The target is a bacterial sulfur carrier protein.

Target sequence: MSEQEKVKVVLRRQEWEVEPGMTAKQLLQHLGLNPQSYLVTVNGELVSEDTRLQPGDFVRLVAVISGGRD

Starting nanobody, numbered sequentially along the chain: QVQLVESGGGSVQAGGSLRLSCAASGSTSSIKVMGWFRQAPGKEREGVAALASDGLITYYANSVKGRFTVSLDNAKNTVYLQMNSLKPEDTALYYCAANTRPPAFMDDPEKYDYWGQGTQVTVSA

In silico complex, binder last:
């Protein structure tokens, strides 16, 4: 019998523990964040919104800045 | 309208444990986040731990990670705070709070719509 390791999620200085199994898109939706406004990295690699989060993953969310690039 | 009632506070020696409970009643179906804040004399109210109502997302302040556990019993609309390895600096008035919108920041007291009366926790050396 083993314990399920949580997913650690970071946005700027904010940090959460999240149950594994949801997708990156579902994570953003649960946090109340617009999926089109954030990039998701898992263990340092950019992932698609359909990527499922696994036990022990480290997830960083990065806001997409618009209007300043043009 | 939501009512929050805390219980479980008290006095304990350093290294001890306490379990706080917060029962929610009223229009509880709209609650998205429940959590715990604390305020020591002369200090600002700070977030301690919080949990999304679906149980999938949890927040802990750095000062309590590994020592405190927040959990939720949805059947009873009750959130718990298990406090282990208590230290004198944990002495504070502990408040239960609830929010009806999922906040990006669960530690921000201005995001919470409902508050309990507070329960005192005192940890002696």
């Amino acid at each position: 019998m083993s314990e399920q390791e949580k997913v650690k999620v970071v946005l700027r200085r904010q940090e959460w523990e999240v149950e594994p199994g949801m997708t990156a898109k579902q994570l953003l939706q649960h946090l109340g964040l617009n999926p089109q406004s954030y990039l998701v990295t898992v263990n340092g690699e950019l992932v698609s919104e359909d990527t499922r989060l696994q036990p022990g993953d480290f997830v960083r969310l990065v806001a997409v800045i618009s209007g300043g690039r043009d | 309208q939501v009512q929050l009632v805390e219980s479980g506070g008290g006095s304990v020696q350093a290294g001890g444990s306490l379990r706080l409970s917060c029962a929610a009643s009223g229009s509880t179906s709209s609650i998205k986040v429940m959590g715990w804040f604390r305020q020591a004399p002369g200090k600002e109210r700070e977030g301690v731990a919080a949990l999304a109502s679906d149980g999938l997302i949890t927040y802990y302040a750095n000062s309590v990670k590994g020592r405190f556990t927040v959990s939720l019993d949805n059947a009873k609309n009750t959130v718990y705070l298990q406090m282990n390895s208590l230290k004198p600096e944990d002495t504070a008035l502990y408040y239960c709070a609830a929010n009806t919108r999922p906040p990006a920041f669960m530690d921000d007291p201005e995001k919470y719509d409902y508050w309990g009366q507070g329960t005192q926790v005192t940890v002696s050396a």

Every structure and effect described here comes from computational prediction, and none is measured.

## Variant 1: Y59D

Computed binding goes down with Y59D relative to the template, the best design so far and here the starting nanobody. Binder Tyr59, in CDR2, only grazes Glu15 and Trp16 on a target strand, and the variant has no reliably predicted pose. Aspartate removes an aromatic ring and brings a negative charge near target Glu15, either of which could explain the loss.

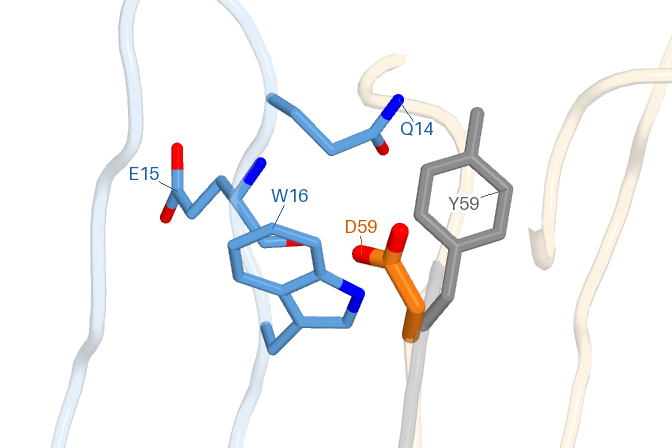
Y59D is laid onto the template's pose near target Gln14, Glu15 and Trp16, with the old side chain in gray, the new one in orange and target residues in blue. Only one of the repeated predictions is pictured each time, with dashes for its possible hydrogen bonds; the text counts only contacts that most of the models share.

## Variant 2: G55D/M106Q

G55D/M106Q sends computed binding sharply down. In the template, binder Gly55 in CDR2 lies at the edge of target Glu19, and Met106 in CDR3 brushes target Trp16. The variant cannot be placed with confidence. An acid beside Glu19 and a polar amide beside Trp16 are both plausible liabilities, but their effects cannot be separated.

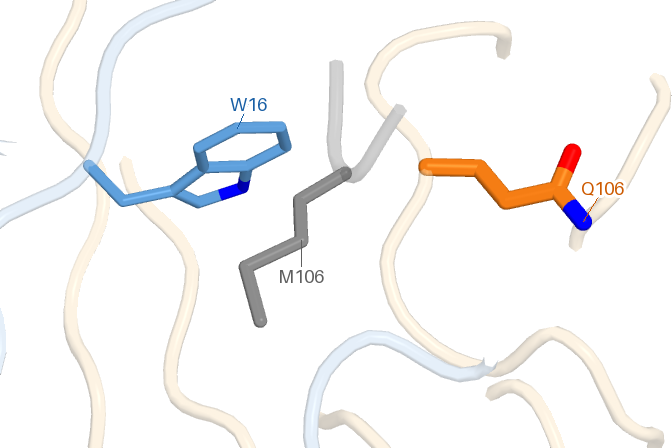
M106Q is laid onto the template's pose beside target Trp16.

## Variant 3: G55N

With G55N alone, computed binding again goes far down. The slight contact of binder Gly55 with target Glu19 gives way to an uncertain pose. Asparagine is neutral, so charge repulsion is not needed for a loss here. The CDR2 loop may depend on glycine's backbone freedom or lack room for a side chain.

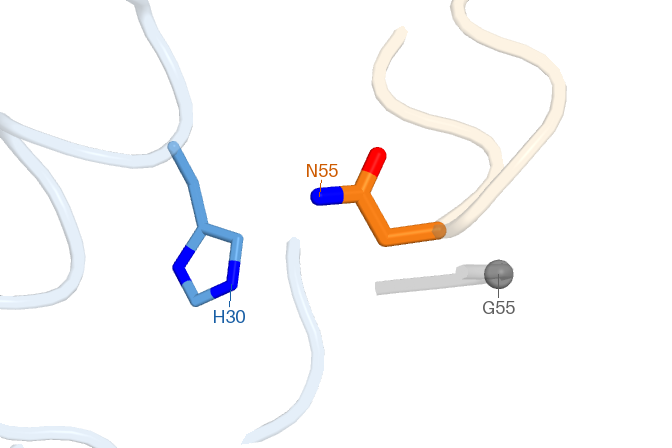
G55N is shown with target His30.

## Variant 4: A104G

A104G leaves computed binding about level, and the template stays. Binder Ala104, in CDR3, makes only glancing contact with target Gln14, Trp16, Leu31 and Leu33. Glycine forms a backbone-to-backbone hydrogen bond with Leu31, while binder Tyr59 gains packing against target Gln14 and binder Phe105 against target Leu11. The greater flexibility of glycine may offset these gains.

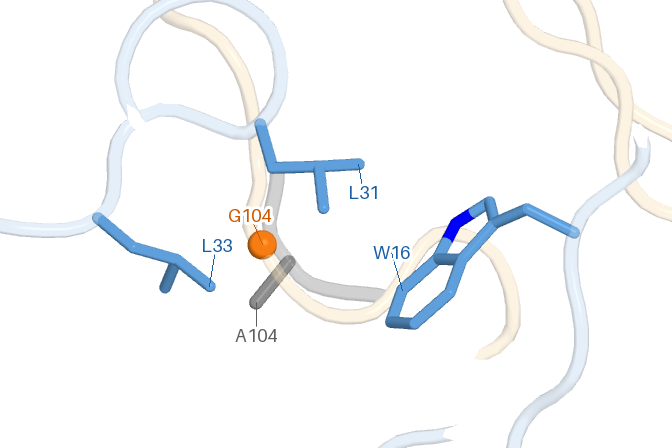
A104G is shown with target Trp16, Leu31 and Leu33.

## Variant 5: I57Y

Computed binding goes down steeply with I57Y. Binder Ile57, in CDR2, packs between Trp16 and Val18 on the target strand and His30 and Leu31 on the target helix. No dependable pose emerges with tyrosine, whose long, rigid ring is probably too large for this mostly hydrophobic site.

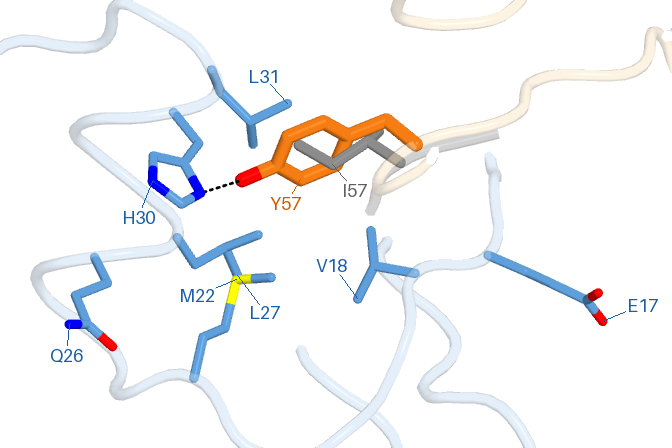
I57Y is shown with target Glu17, Val18, Met22, Gln26, Leu27, His30 and Leu31.

## Variant 6: I57L

The I57L replacement also takes computed binding far down. Leucine matches isoleucine in size and hydrophobicity, yet the packing against target Trp16, Val18, His30 and Leu31 gives way to an unresolved pose. Shape therefore seems to matter. Isoleucine branches at the carbon next to the backbone, which suits an extended strand and distributes its bulk differently.

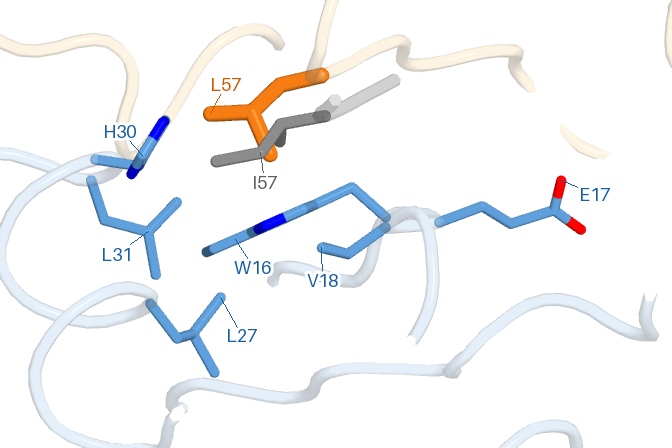
I57L is shown with target Trp16, Glu17, Val18, Leu27, His30 and Leu31.

## Variant 7: I57Q

For I57Q, computed binding goes down by a wide margin, and the pose is again uncertain. Glutamine lacks the branching of binder Ile57 and would put a polar amide against target Trp16, Val18 and Leu31. Burying that group without hydrogen-bond partners is likely to be costly.

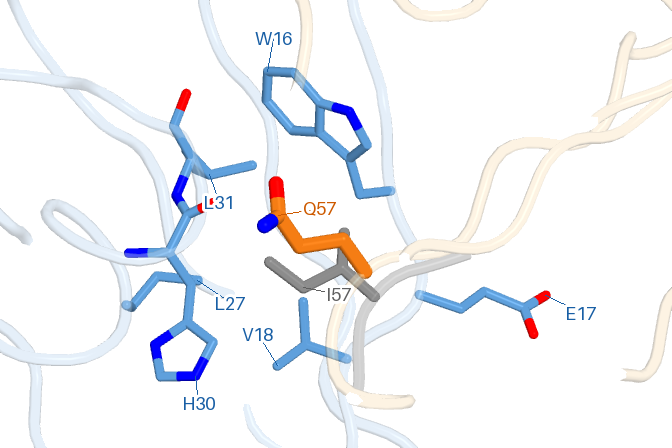
I57Q is laid onto the template's pose among target Trp16, Glu17, Val18, Leu27, His30 and Leu31.

## Variant 8: G55S/I57V

Together, G55S/I57V drive computed binding far down, with no trustworthy pose. Valine keeps the branching of binder Ile57 but is one carbon smaller and may underfill the space between the target's strand and helix. Serine adds a side chain at binder position 55, near target Glu19, where asparagine is already disfavored. Either replacement could be responsible.

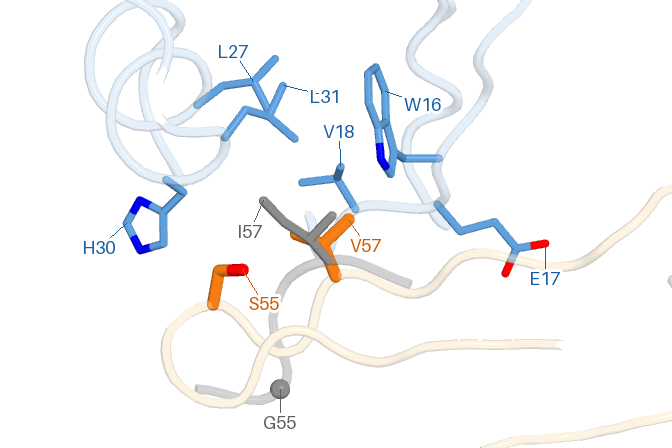
G55S/I57V is laid onto the template's pose with target Trp16, Glu17, Val18, Leu27, His30 and Leu31.

## Variant 9: A104F

Computed binding is essentially unchanged by A104F, which is not carried forward. Where binder Ala104 only skims the target, phenylalanine packs against Leu31 and Gly32 and forms a backbone hydrogen bond with Leu31. Binder Phe105 also gains packing with target Leu33, and binder Met106 with target Trp16. Position 104 evidently accepts both glycine and a large ring, but the contacts do not explain why the extra packing brings no benefit.

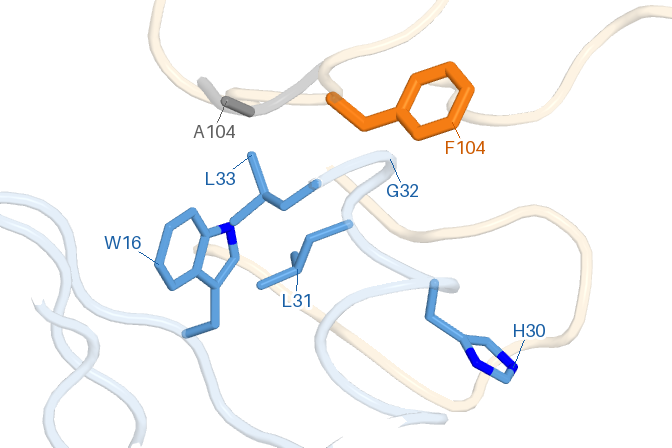
A104F is shown with target Trp16, His30, Leu31, Gly32 and Leu33.

## Variant 10: A52N

Computed binding goes up with A52N, and this variant becomes the template. Binder Ala52, in CDR2, has no persistent target contact, whereas asparagine just reaches His30 on the target helix. A small polar amide plausibly suits this histidine, which already hydrogen-bonds to binder Asp54. The new contact is too light to explain the gain with certainty.

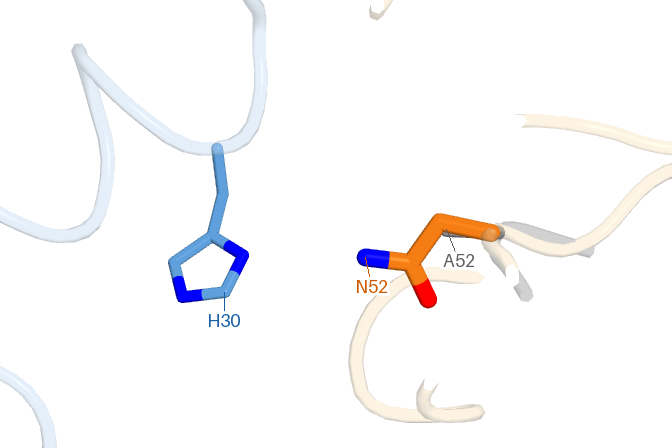
A52N is shown with target His30.

## Variant 11: T100L

On the new template, T100L brings computed binding down. Neither threonine nor leucine at this CDR3 position holds a lasting contact with the target, so the contacts offer no explanation. An indirect effect on the shape of the loop is possible.

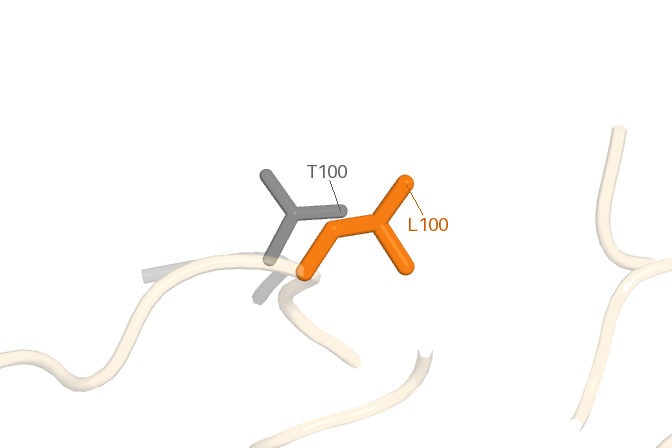
T100L is shown with no target residue close enough to be drawn.

## Variant 12: F105L/D107N

The pair F105L/D107N moves computed binding down. In the template's CDR3, Phe105 packs against target Leu11 and Gln14, and Asp107 hydrogen-bonds to Gln14. The smaller leucine keeps only the Gln14 contact, and asparagine makes no stable contact. Reduced packing and the lost hydrogen bond may both contribute.

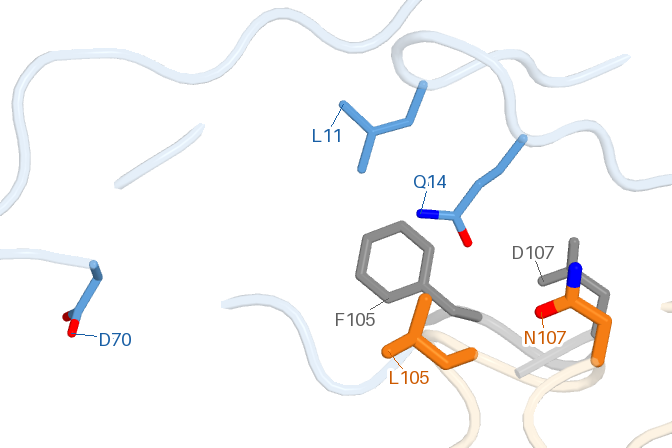
F105L/D107N is shown with target Leu11, Gln14 and Asp70.

## Variant 13: D107L

D107L takes computed binding a long way down. Leucine's side chain cannot replace the hydrogen bond from binder Asp107 to target Gln14, and it finds no other steady contact. New packing of binder Tyr59 against target Glu15 and Trp16 does not compensate. Since asparagine also loses the bond, this template appears to favor a carboxylate at position 107.

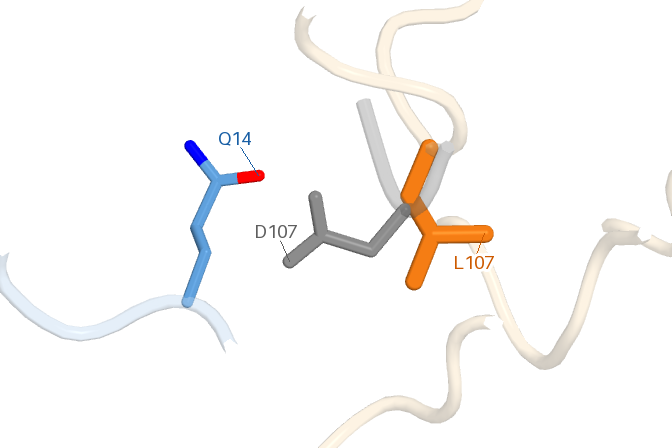
D107L is shown with target Gln14.

## Variant 14: L56R/T58I

Computed binding goes down heavily with L56R/T58I, and no pose is predicted with confidence. In the template, binder Leu56 and Thr58 form backbone-to-backbone hydrogen bonds with target Glu19 and Glu17, respectively, pairing CDR2 with the target strand. Leu56 also packs against target Glu19 and Met22. Arginine might be expected to suit the nearby glutamates, but it gives up compact hydrophobic packing, while isoleucine removes the threonine hydroxyl. Either could unsettle the pairing.

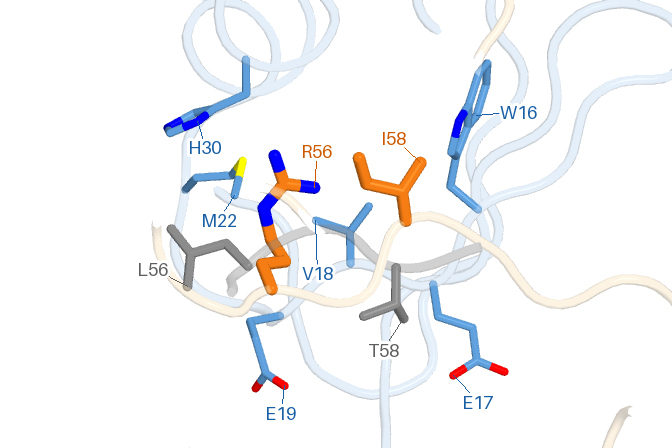
L56R/T58I is laid onto the template's pose with target Trp16, Glu17, Val18, Glu19, Met22 and His30.

## Variant 15: P103S

With P103S, computed binding goes up, and the replacement joins A52N in the template. Binder Pro103, in CDR3, grazes only target Leu31, while serine lightly touches His30, Leu31 and Gly32. The neighboring binder Ala104 now packs against target Trp16 and Leu31, although binder Phe105 loses its packing with target Gln14. Removing the proline ring may let the loop settle against the end of the target helix.

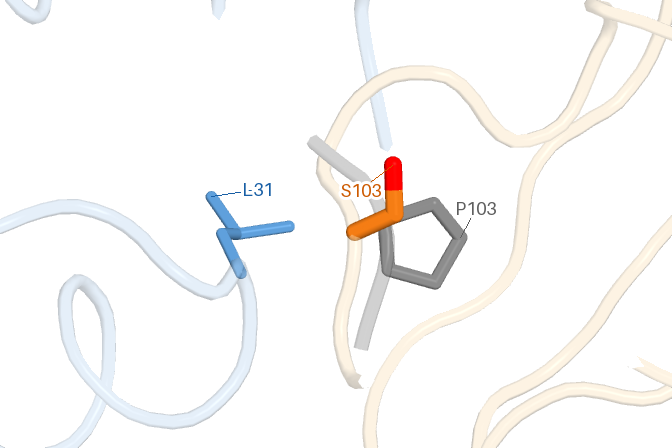
P103S is shown with target Leu31.

## Variant 16: T100L/A104Q

T100L/A104Q sends computed binding up, and both replacements are kept. Binder position 100 still has no steady target contact. In the template, binder Ala104 packs against target Trp16 and Leu31 and shares a backbone hydrogen bond with Leu31. Gln104 keeps that bond, packs against Trp16 and Leu33, and adds a hydrogen bond to target Gln14 that involves the backbone. Binder Asn52 also gains a hydrogen bond to the backbone of target His30.

Glutamine's aliphatic stem and polar tip seem suited to this mixed surface. The new contacts and the earlier loss with T100L alone point toward A104Q, but it is never tested singly, and Leu100 may behave differently beside Ser103 and Gln104.

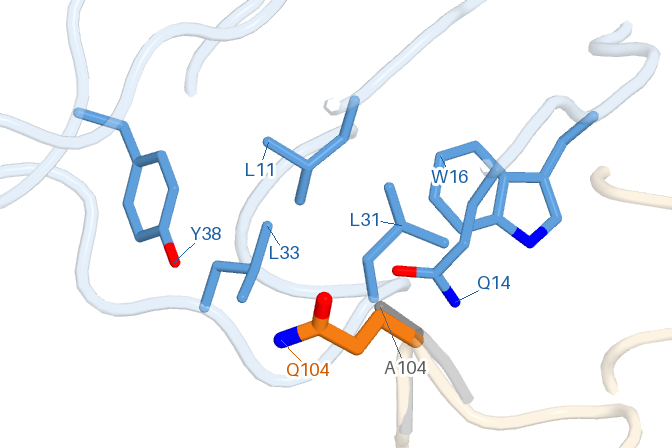
A104Q is shown with target Leu11, Gln14, Trp16, Leu31, Leu33 and Tyr38.

## The final design

The best design carries A52N/T100L/P103S/A104Q. Its computed binding is far above that of the starting nanobody, and its interface is predicted with confidence.

Final sequence: QVQLVESGGGSVQAGGSLRLSCAASGSTSSIKVMGWFRQAPGKEREGVAALNSDGLITYYANSVKGRFTVSLDNAKNTVYLQMNSLKPEDTALYYCAANLRPSQFMDDPEKYDYWGQGTQVTVSA

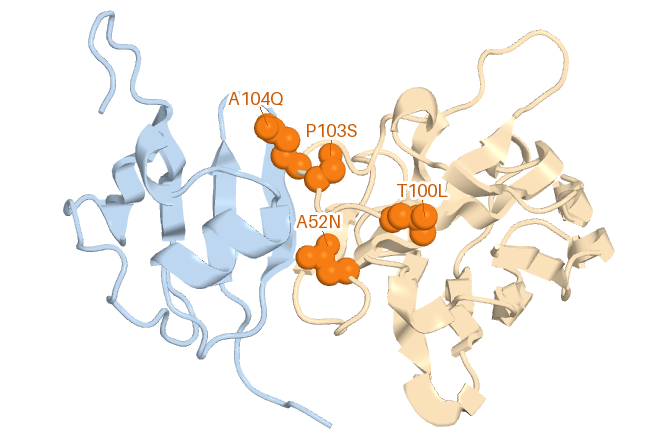
The whole final complex is shown with the target in pale blue, the binder in pale orange and the side chains that differ from the start as orange spheres.

## What the target favors

The predictions favor a binder whose CDR2 pairs with the target strand, with Leu56 and Thr58 bonded to the backbone of target Glu19 and Glu17. Binder Ile57 fills the site formed by target Trp16, Val18, His30 and Leu31, and Gly55 is best left without a side chain. The small polar binder residues Asn52 and Asp54 hydrogen-bond to target His30. From the framework, Tyr60 packs against target Glu17 and Lys65 forms a salt bridge with target Glu15.

CDR3 offers more room for change. The predictions favor serine over proline at binder position 103 and, alongside Leu100, a glutamine at 104 that reaches target Gln14, Trp16, Leu31 and Leu33. Binder Met106 adds hydrophobic packing against target Trp16.

They disfavor changing the size, shape or polarity of binder Ile57, replacing Gly55, placing aspartate at 59, and introducing L56R/T58I together. Binder Asp107 is also worth retaining, since both variants that replace it lower computed binding, although its hydrogen bond to target Gln14 is not among the final design's main contacts.